# A helical minibinder against a NifU N-terminal domain

The surface we are looking at runs from a proline-bearing loop, along a helix, to the C-terminal tail of the target, a bacterial NifU N-terminal domain-containing protein of the NIF iron-sulfur cluster assembly system. An 89-residue minibinder covers it with two helices.

Target: MRSPKHFGRMNNPTSAVCIKGPCGDEMEFYLVINDGIIEEVKFYTDGCISTIACGEVAARLAQGKSINEVLDISPGKVKQILKELPQTHSHCSILAVCTLHRAVADFLLKNKF

Starting binder: VVTDKEYYKWYLEQLRELIEEIARAFRRLARKLEEPPEPPPDDDDEEERERLRRLDRLTRKVYMKLKKKARKFEKELREEEREERRRRR

Computed backbone of the complex, before any changes:
């Protein structure tokens, strides 16, 4: 079993958001964005091991990508990579991707010109 | 307990909210780019305007991509609802 490399919180991120999903689980994403490239990604969640796994996959997919490329990440792609995610936990990929995309959007929305 | 269908509907609502927020942002950007610099522009003004042009292009691209994702996801949700109804009959 491999340790999640992106699990944890970040000091002084370019963008940070916290989203509470309908099931009550919360996920936080922290990004460092330079010149439109995602240089660092961290995430935190109070959810189960499946939620942590989805967050880690979403973070690994986002690392090194442009903002535009990060928006191509989907809940289906995260599920596909994990393959062994139980069907009863498939919505964990939705929470992870939603939180990641909100973090990317927060960067654009805070950039006041 | 939250069903998968409720989670998918929640996700679609999150995408729609994001689209509206991004649309407001790029409209503000477009208005700012239409304003001429008041004093004679210098090299710093020109660099800042070029930065804003790049940000405008990126924000518009993000807007269009999010709209496309929401439309695709909505279509998939409707298809799953039709399949579910067939199984219940």
């Amino acid at each position: 079993m491999r340790s999640p490399k992106h699990f944890g919180r970040m000091n002084n991120p370019t963008s940070a958001v916290c989203i509470k999903g309908p099931c009550g689980d919360e996920m936080e994403f922290y990004l460092v964005i330079n010149d439109g490239i995602i240089e660092e990604v961290k995430f935190y969640t109070d959810g189960c091991i499946s939620t942590i796994a989805c967050g880690e996959v979403a973070a690994r997919l986002a690392q090194g990508k442009s903002i535009n490329e990060v928006l191509d990440i989907s809940p289906g792609k995260v599920k596909q990579i994990l393959k062994e995610l139980p069907q009863t936990h498939s919505h964990c990929s939705i929470l992870a991707v939603c939180t990641l995309h909100r973090a990317v959007a927060d960067f654009l929305l805070k950039n006041k010109f | 307990v939250v069903t998968d269908k409720e989670y998918y509907k929640w996700y679609l609502e999150q995408l729609r909210e994001l689209i509206e927020e991004i649309a407001r942002a790029f409209r503000r950007l477009a208005r700012k780019l239409e304003e001429p610099p008041e004093p004679p522009p210098d090299d710093d003004d020109e660099e800042e305007r070029e930065r804003l042009r790049r940000l405008d292009r990126l924000t518009r691209k993000v807007y269009m991509k999010l709209k496309k994702k929401a439309r695709k996801f909505e279509k998939e949700l409707r298809e799953e609802e039709r399949e579910e109804r067939r199984r219940r009959r």

Nothing here is measured: every structure and every effect is a prediction. We make each variant from the working design, the best so far, and compare the two.

## V2→P

Assuming the binder acquires V2→P, the complex is predicted to be about as stable as before. Position 2 lies in the binder's N-terminal loop, where proline rests against the target's P22 and C23 just as valine does. We keep valine.

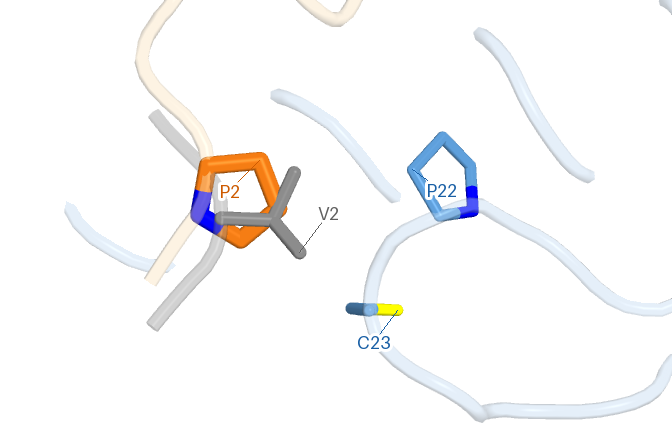
V2→P beside target P22 and C23, with the old side chain gray, the new one orange and the target blue. These views use one predicted model apiece and draw its polar contacts as dashes; some don't hold up in repeat predictions, and the text doesn't count them.

## K72→A

With K72→A, the binder likely ranks alongside the working design. Neither side chain at this second-helix position holds a steady contact with the target. Elsewhere, binder E17 loses its salt bridge to target R102 with no net cost. Lysine stays.

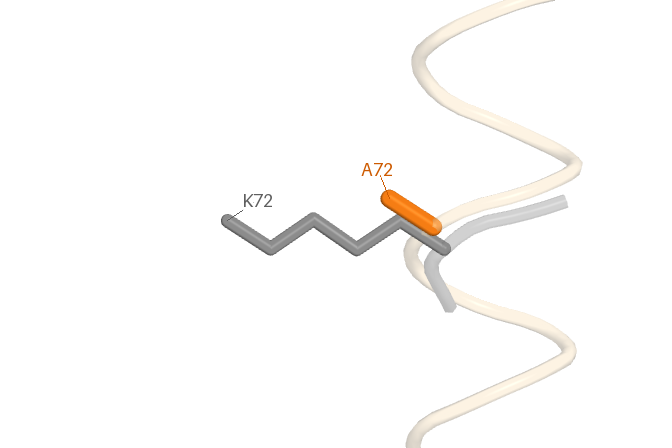
K72→A, with no target residue close enough to draw.

## E17→D

For E17→D, we compute essentially unaltered binding. On the first helix, the shorter aspartate only grazes target R102, where glutamate forms a salt bridge. That pairing seems dispensable, perhaps because binder E21 also engages R102. We retain glutamate.

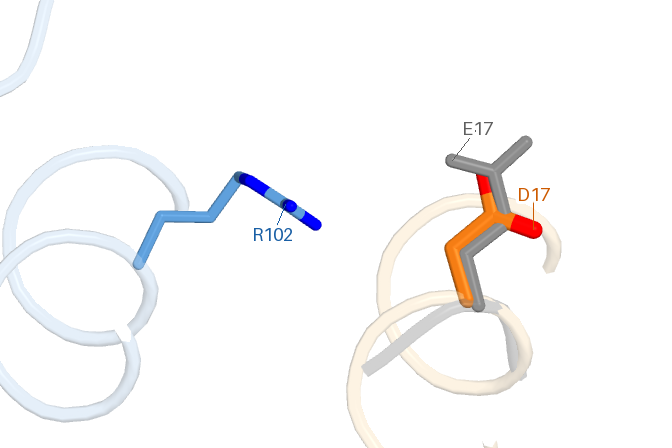
E17→D near target R102.

## I22→L

I22→L in the binder is predicted to strengthen binding. From the first helix, isoleucine meets target A105, L108 and L109, while leucine meets only the latter two. The gain may come from shape, since leucine branches farther from the backbone and suits a helix better. L22 enters the working design.

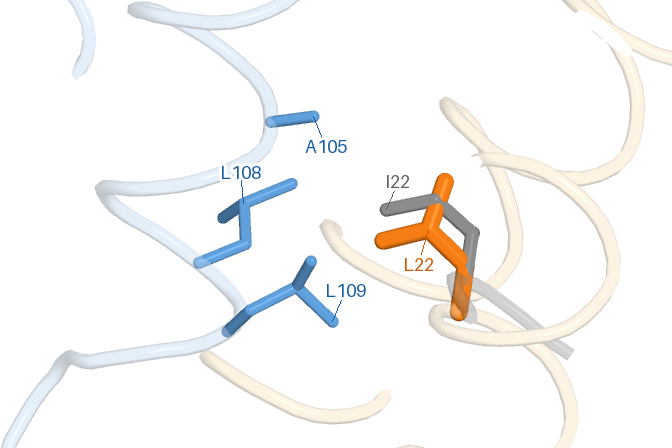
I22→L against target A105, L108 and L109.

## L22→V

L22→V likely makes the binder looser than the working design. Valine keeps target L108 but loses L109. Taken with isoleucine, this suggests that the site prefers leucine's reach and shape to a beta-branched side chain. We stay with leucine.

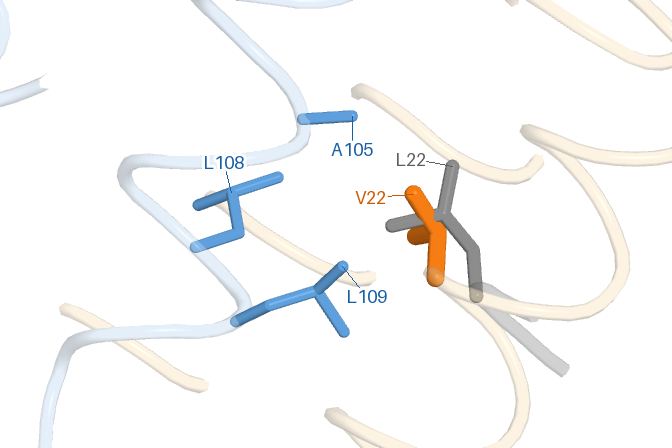
L22→V against target A105, L108 and L109.

## E48→M

If the binder acquires E48→M, we expect an about equally stable complex. Glutamate, on the second helix, has no lasting target contact, and methionine merely brushes target F113, apparently too lightly to matter. We leave it out.

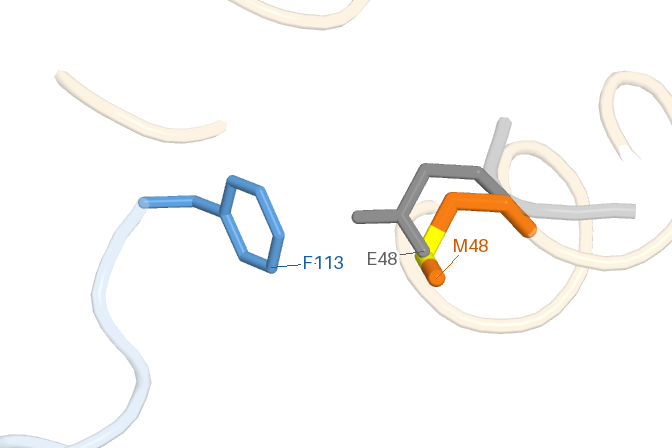
E48→M near target F113.

## V2→P with L22 in place

With V2→P, the binder again likely ranks level with the working design. Proline preserves the contacts with target P22 and C23, so either small nonpolar residue seems to serve. Valine remains.

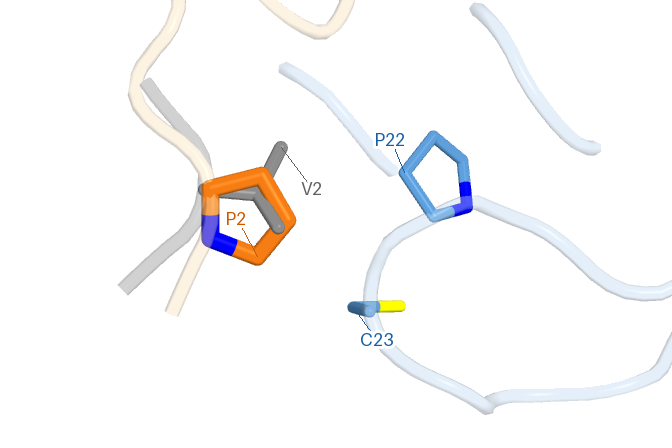
V2→P beside target P22 and C23.

## Y11→D/V62→A

For Y11→D/V62→A, the computed result is tighter binding. On the first helix, tyrosine covers target P75, I94 and C98, whereas aspartate keeps only I94. On the second, alanine nearly lets go of valine's partners, target L71 and L108.

Those losses do not explain a gain. Smaller side chains may let the helices settle differently, since binder L66 now reaches target L71 and binder R28 reaches target F113. We cannot separate the two replacements, and we carry both forward.

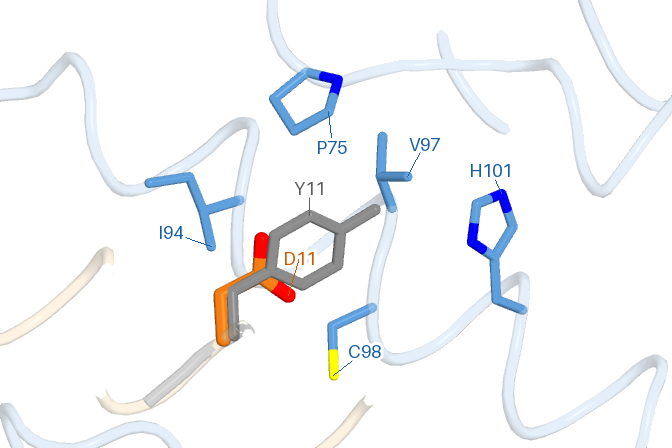
Y11→D among target P75, I94, V97, C98 and H101.

## R28→K/L58→F

R28→K/L58→F is predicted to weaken binding. On the first helix, lysine gives up arginine's contact with target F113, and binder L29 loses that ring too. On the second, phenylalanine lies against target G36 and I67 and makes a backbone hydrogen bond to N68, where leucine only skims I67 and L108. Losing hold of F113 may outweigh these additions, though either replacement could be responsible. We take neither.

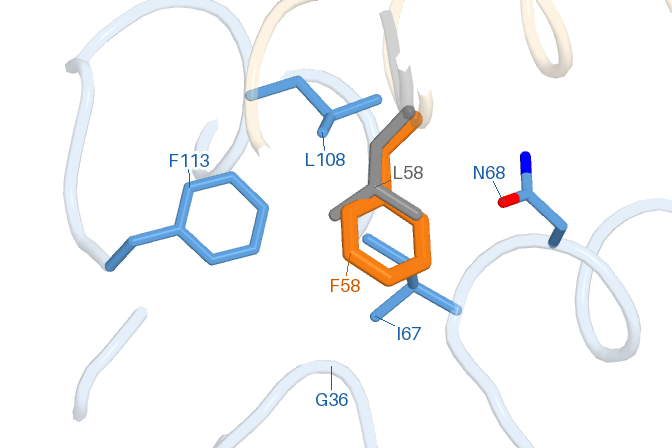
L58→F among target G36, I67, N68, L108 and F113.

## L29→I/K69→I

L29→I/K69→I likely leaves the binder neither tighter nor looser. Position 29 loses target F113, as do binder R28, K32 and L52, but binder L55 and L58 pick it up, which may compensate. At second-helix position 69, both side chains only graze target L71 and H101. The working design stands.

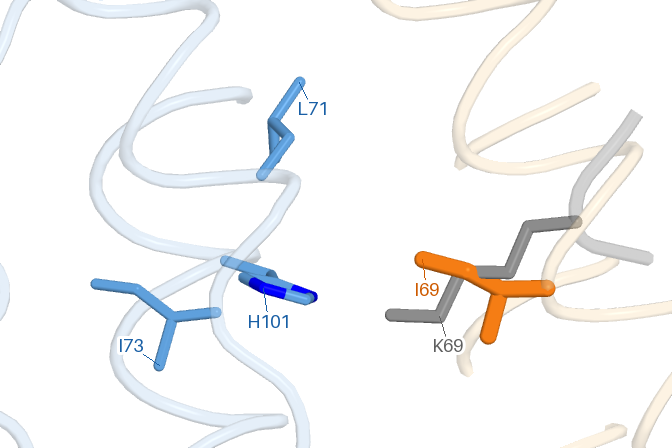
K69→I near target L71, I73 and H101.

## W10→R/K61→E

Should the binder acquire W10→R/K61→E, the complex is predicted to be far less stable. In the working design, W10 on the first helix spans target I19, G21, P22, I94 and C98, and K61 on the second leans on target N68. The variant cannot be placed reliably, so we have no new contacts to read. Putting a charge into tryptophan's largely nonpolar site is the plausible cause, but the charge reversal at 61 may contribute. We discard both.

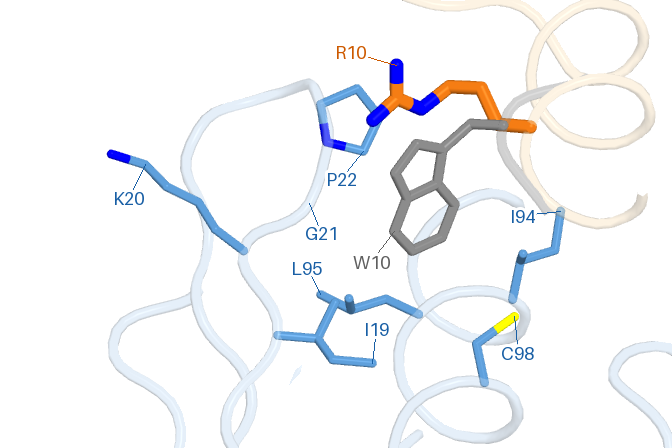
W10→R among target I19, K20, G21, P22, I94, L95 and C98.

## Y7→F

With Y7→F, the binder likely ranks about even with the working design. Both rings reach from the first helix to target P22, C23, H91 and I94, suggesting that the hydroxyl adds little. We keep tyrosine.

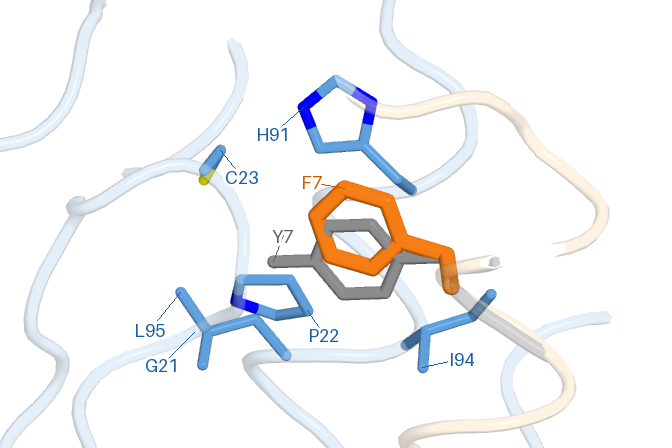
Y7→F among target G21, P22, C23, H91, I94 and L95.

## D4→S/L18→V

For D4→S/L18→V, both on the first helix, we compute much weaker binding. Serine makes a hydrogen bond to target S90, which aspartate hardly reaches, and valine retains leucine's partners, target R102 and A105. The contacts do not account for so large a drop. Valine may fill the space poorly or unsettle the helix, but its effect is not isolated. Neither is kept.

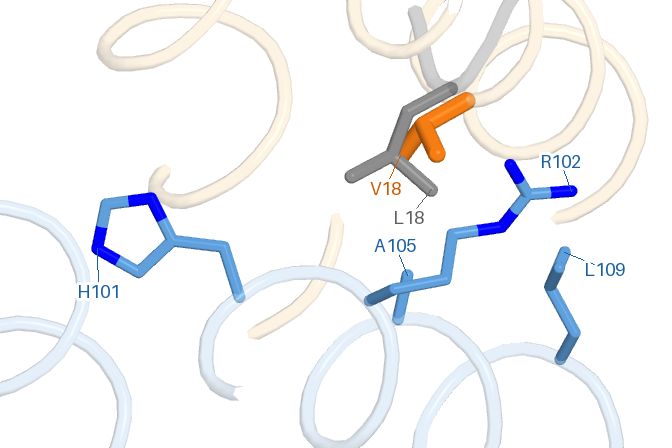
L18→V against target H101, R102, A105 and L109.

## Y7→W/A25→L

Y7→W/A25→L in the binder is predicted to strengthen binding. Tryptophan keeps tyrosine's partners and adds target L95. Farther along the first helix, alanine scarcely meets target L109, while leucine reaches L108, L109 and F113. Both cover more nonpolar surface, so either or both could supply the gain. They join the working design together.

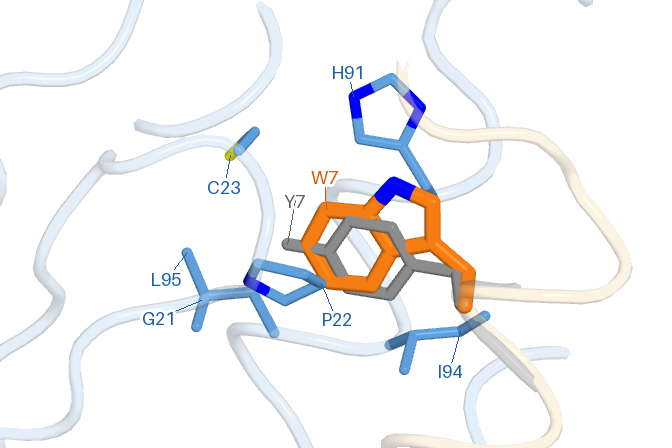
Y7→W among target G21, P22, C23, H91, I94 and L95.

## L55→F/K69→I

L55→F/K69→I likely makes a looser binder. On the second helix, phenylalanine meets the same target residues as leucine, L108 and N111. Isoleucine cannot make the hydrogen bond that K69 now donates to the backbone of target L71. That loss may matter, although K69→I also appears in an earlier neutral pair, and the bulkier ring could be responsible. We keep L55 and K69.

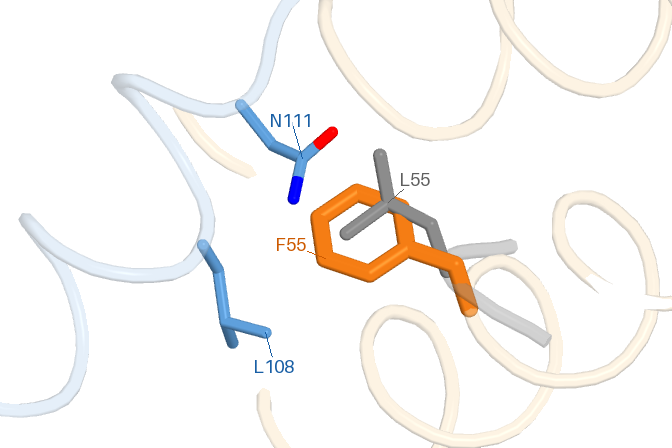
L55→F beside target L108 and N111.

## P41→G/L52→T

Assuming the binder takes on P41→G/L52→T, we expect a less stable complex. Position 41, in the loop between the helices, has no steady target contact either way. On the second helix, threonine still touches target F113, but binder L25 and R28 lose that ring as binder L55 gains it. A floppier loop or poorer nonpolar cover could explain the decline. We drop the pair.

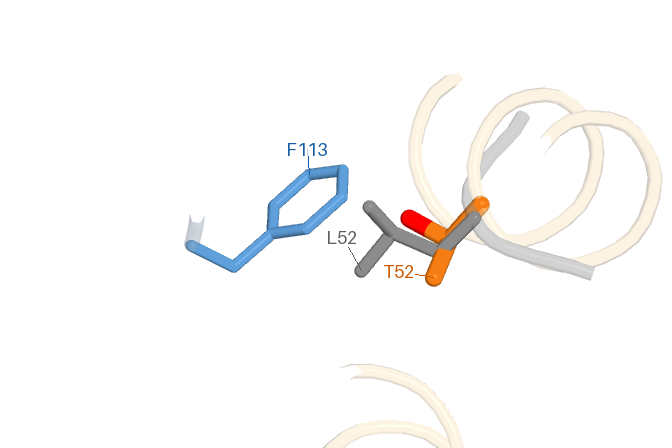
L52→T beside target F113.

## L29→A/K61→Q

With L29→A/K61→Q, the binder likely ranks below the working design. Alanine falls short of leucine's partner, target F113, and glutamine largely surrenders lysine's contact with target N68. Each thins the interface, and we cannot apportion the cost. Neither goes forward.

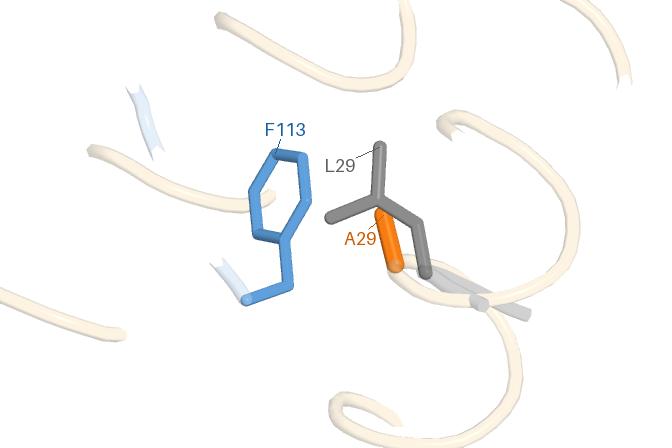
L29→A near target F113.

## R51→P/K65→L

For R51→P/K65→L, both on the second helix, the computed binding is weaker. Proline removes arginine's hydrogen bonds to target N111 and the backbone of K112, and may distort the helix. Leucine keeps lysine's contacts with target N68 and L71 but forfeits the salt bridge to D72. Either loss could matter, and we keep R51 and K65.

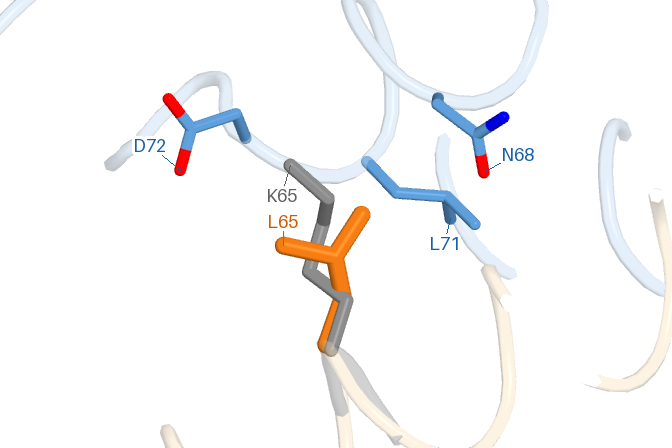
K65→L beside target N68, L71 and D72.

## What this target wants from a binder

The best design carries Y7→W/Y11→D/I22→L/A25→L/V62→A. It is predicted to bind far better than the start, with a confidently modelled interface.

Final binder: VVTDKEWYKWDLEQLRELIEELARLFRRLARKLEEPPEPPPDDDDEEERERLRRLDRLTRKAYMKLKKKARKFEKELREEEREERRRRR

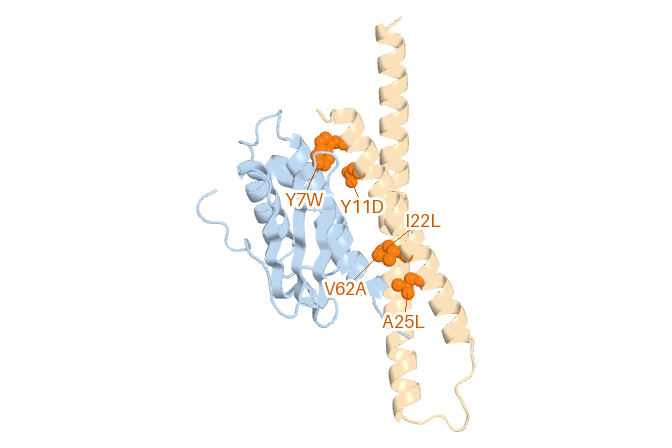
The final complex, with the target pale blue, the binder pale orange and the side chains that differ from the start as orange spheres.

The predictions favor aromatic rings at binder positions 7 and 10, over the target's P22 and I94. They favor leucines at 18, 22 and 25, following the target from R102 and A105 to L108 and L109, with binder L29 and L52 around target F113. On the second helix, they favor keeping R51, K65 and K69, whose long basic side chains reach target N111, D72 and the L71 backbone, respectively.

Size helps only selectively: the smaller D11 and A62 do well together, while pairs with phenylalanine at 55 or 58 fare worse. Positions 2, 17, 48 and 72 tolerate the replacements tried. The predictions argue against valine at 22 and, on paired evidence only, against arginine at 10, valine at 18, and giving up the basic side chains that face the target.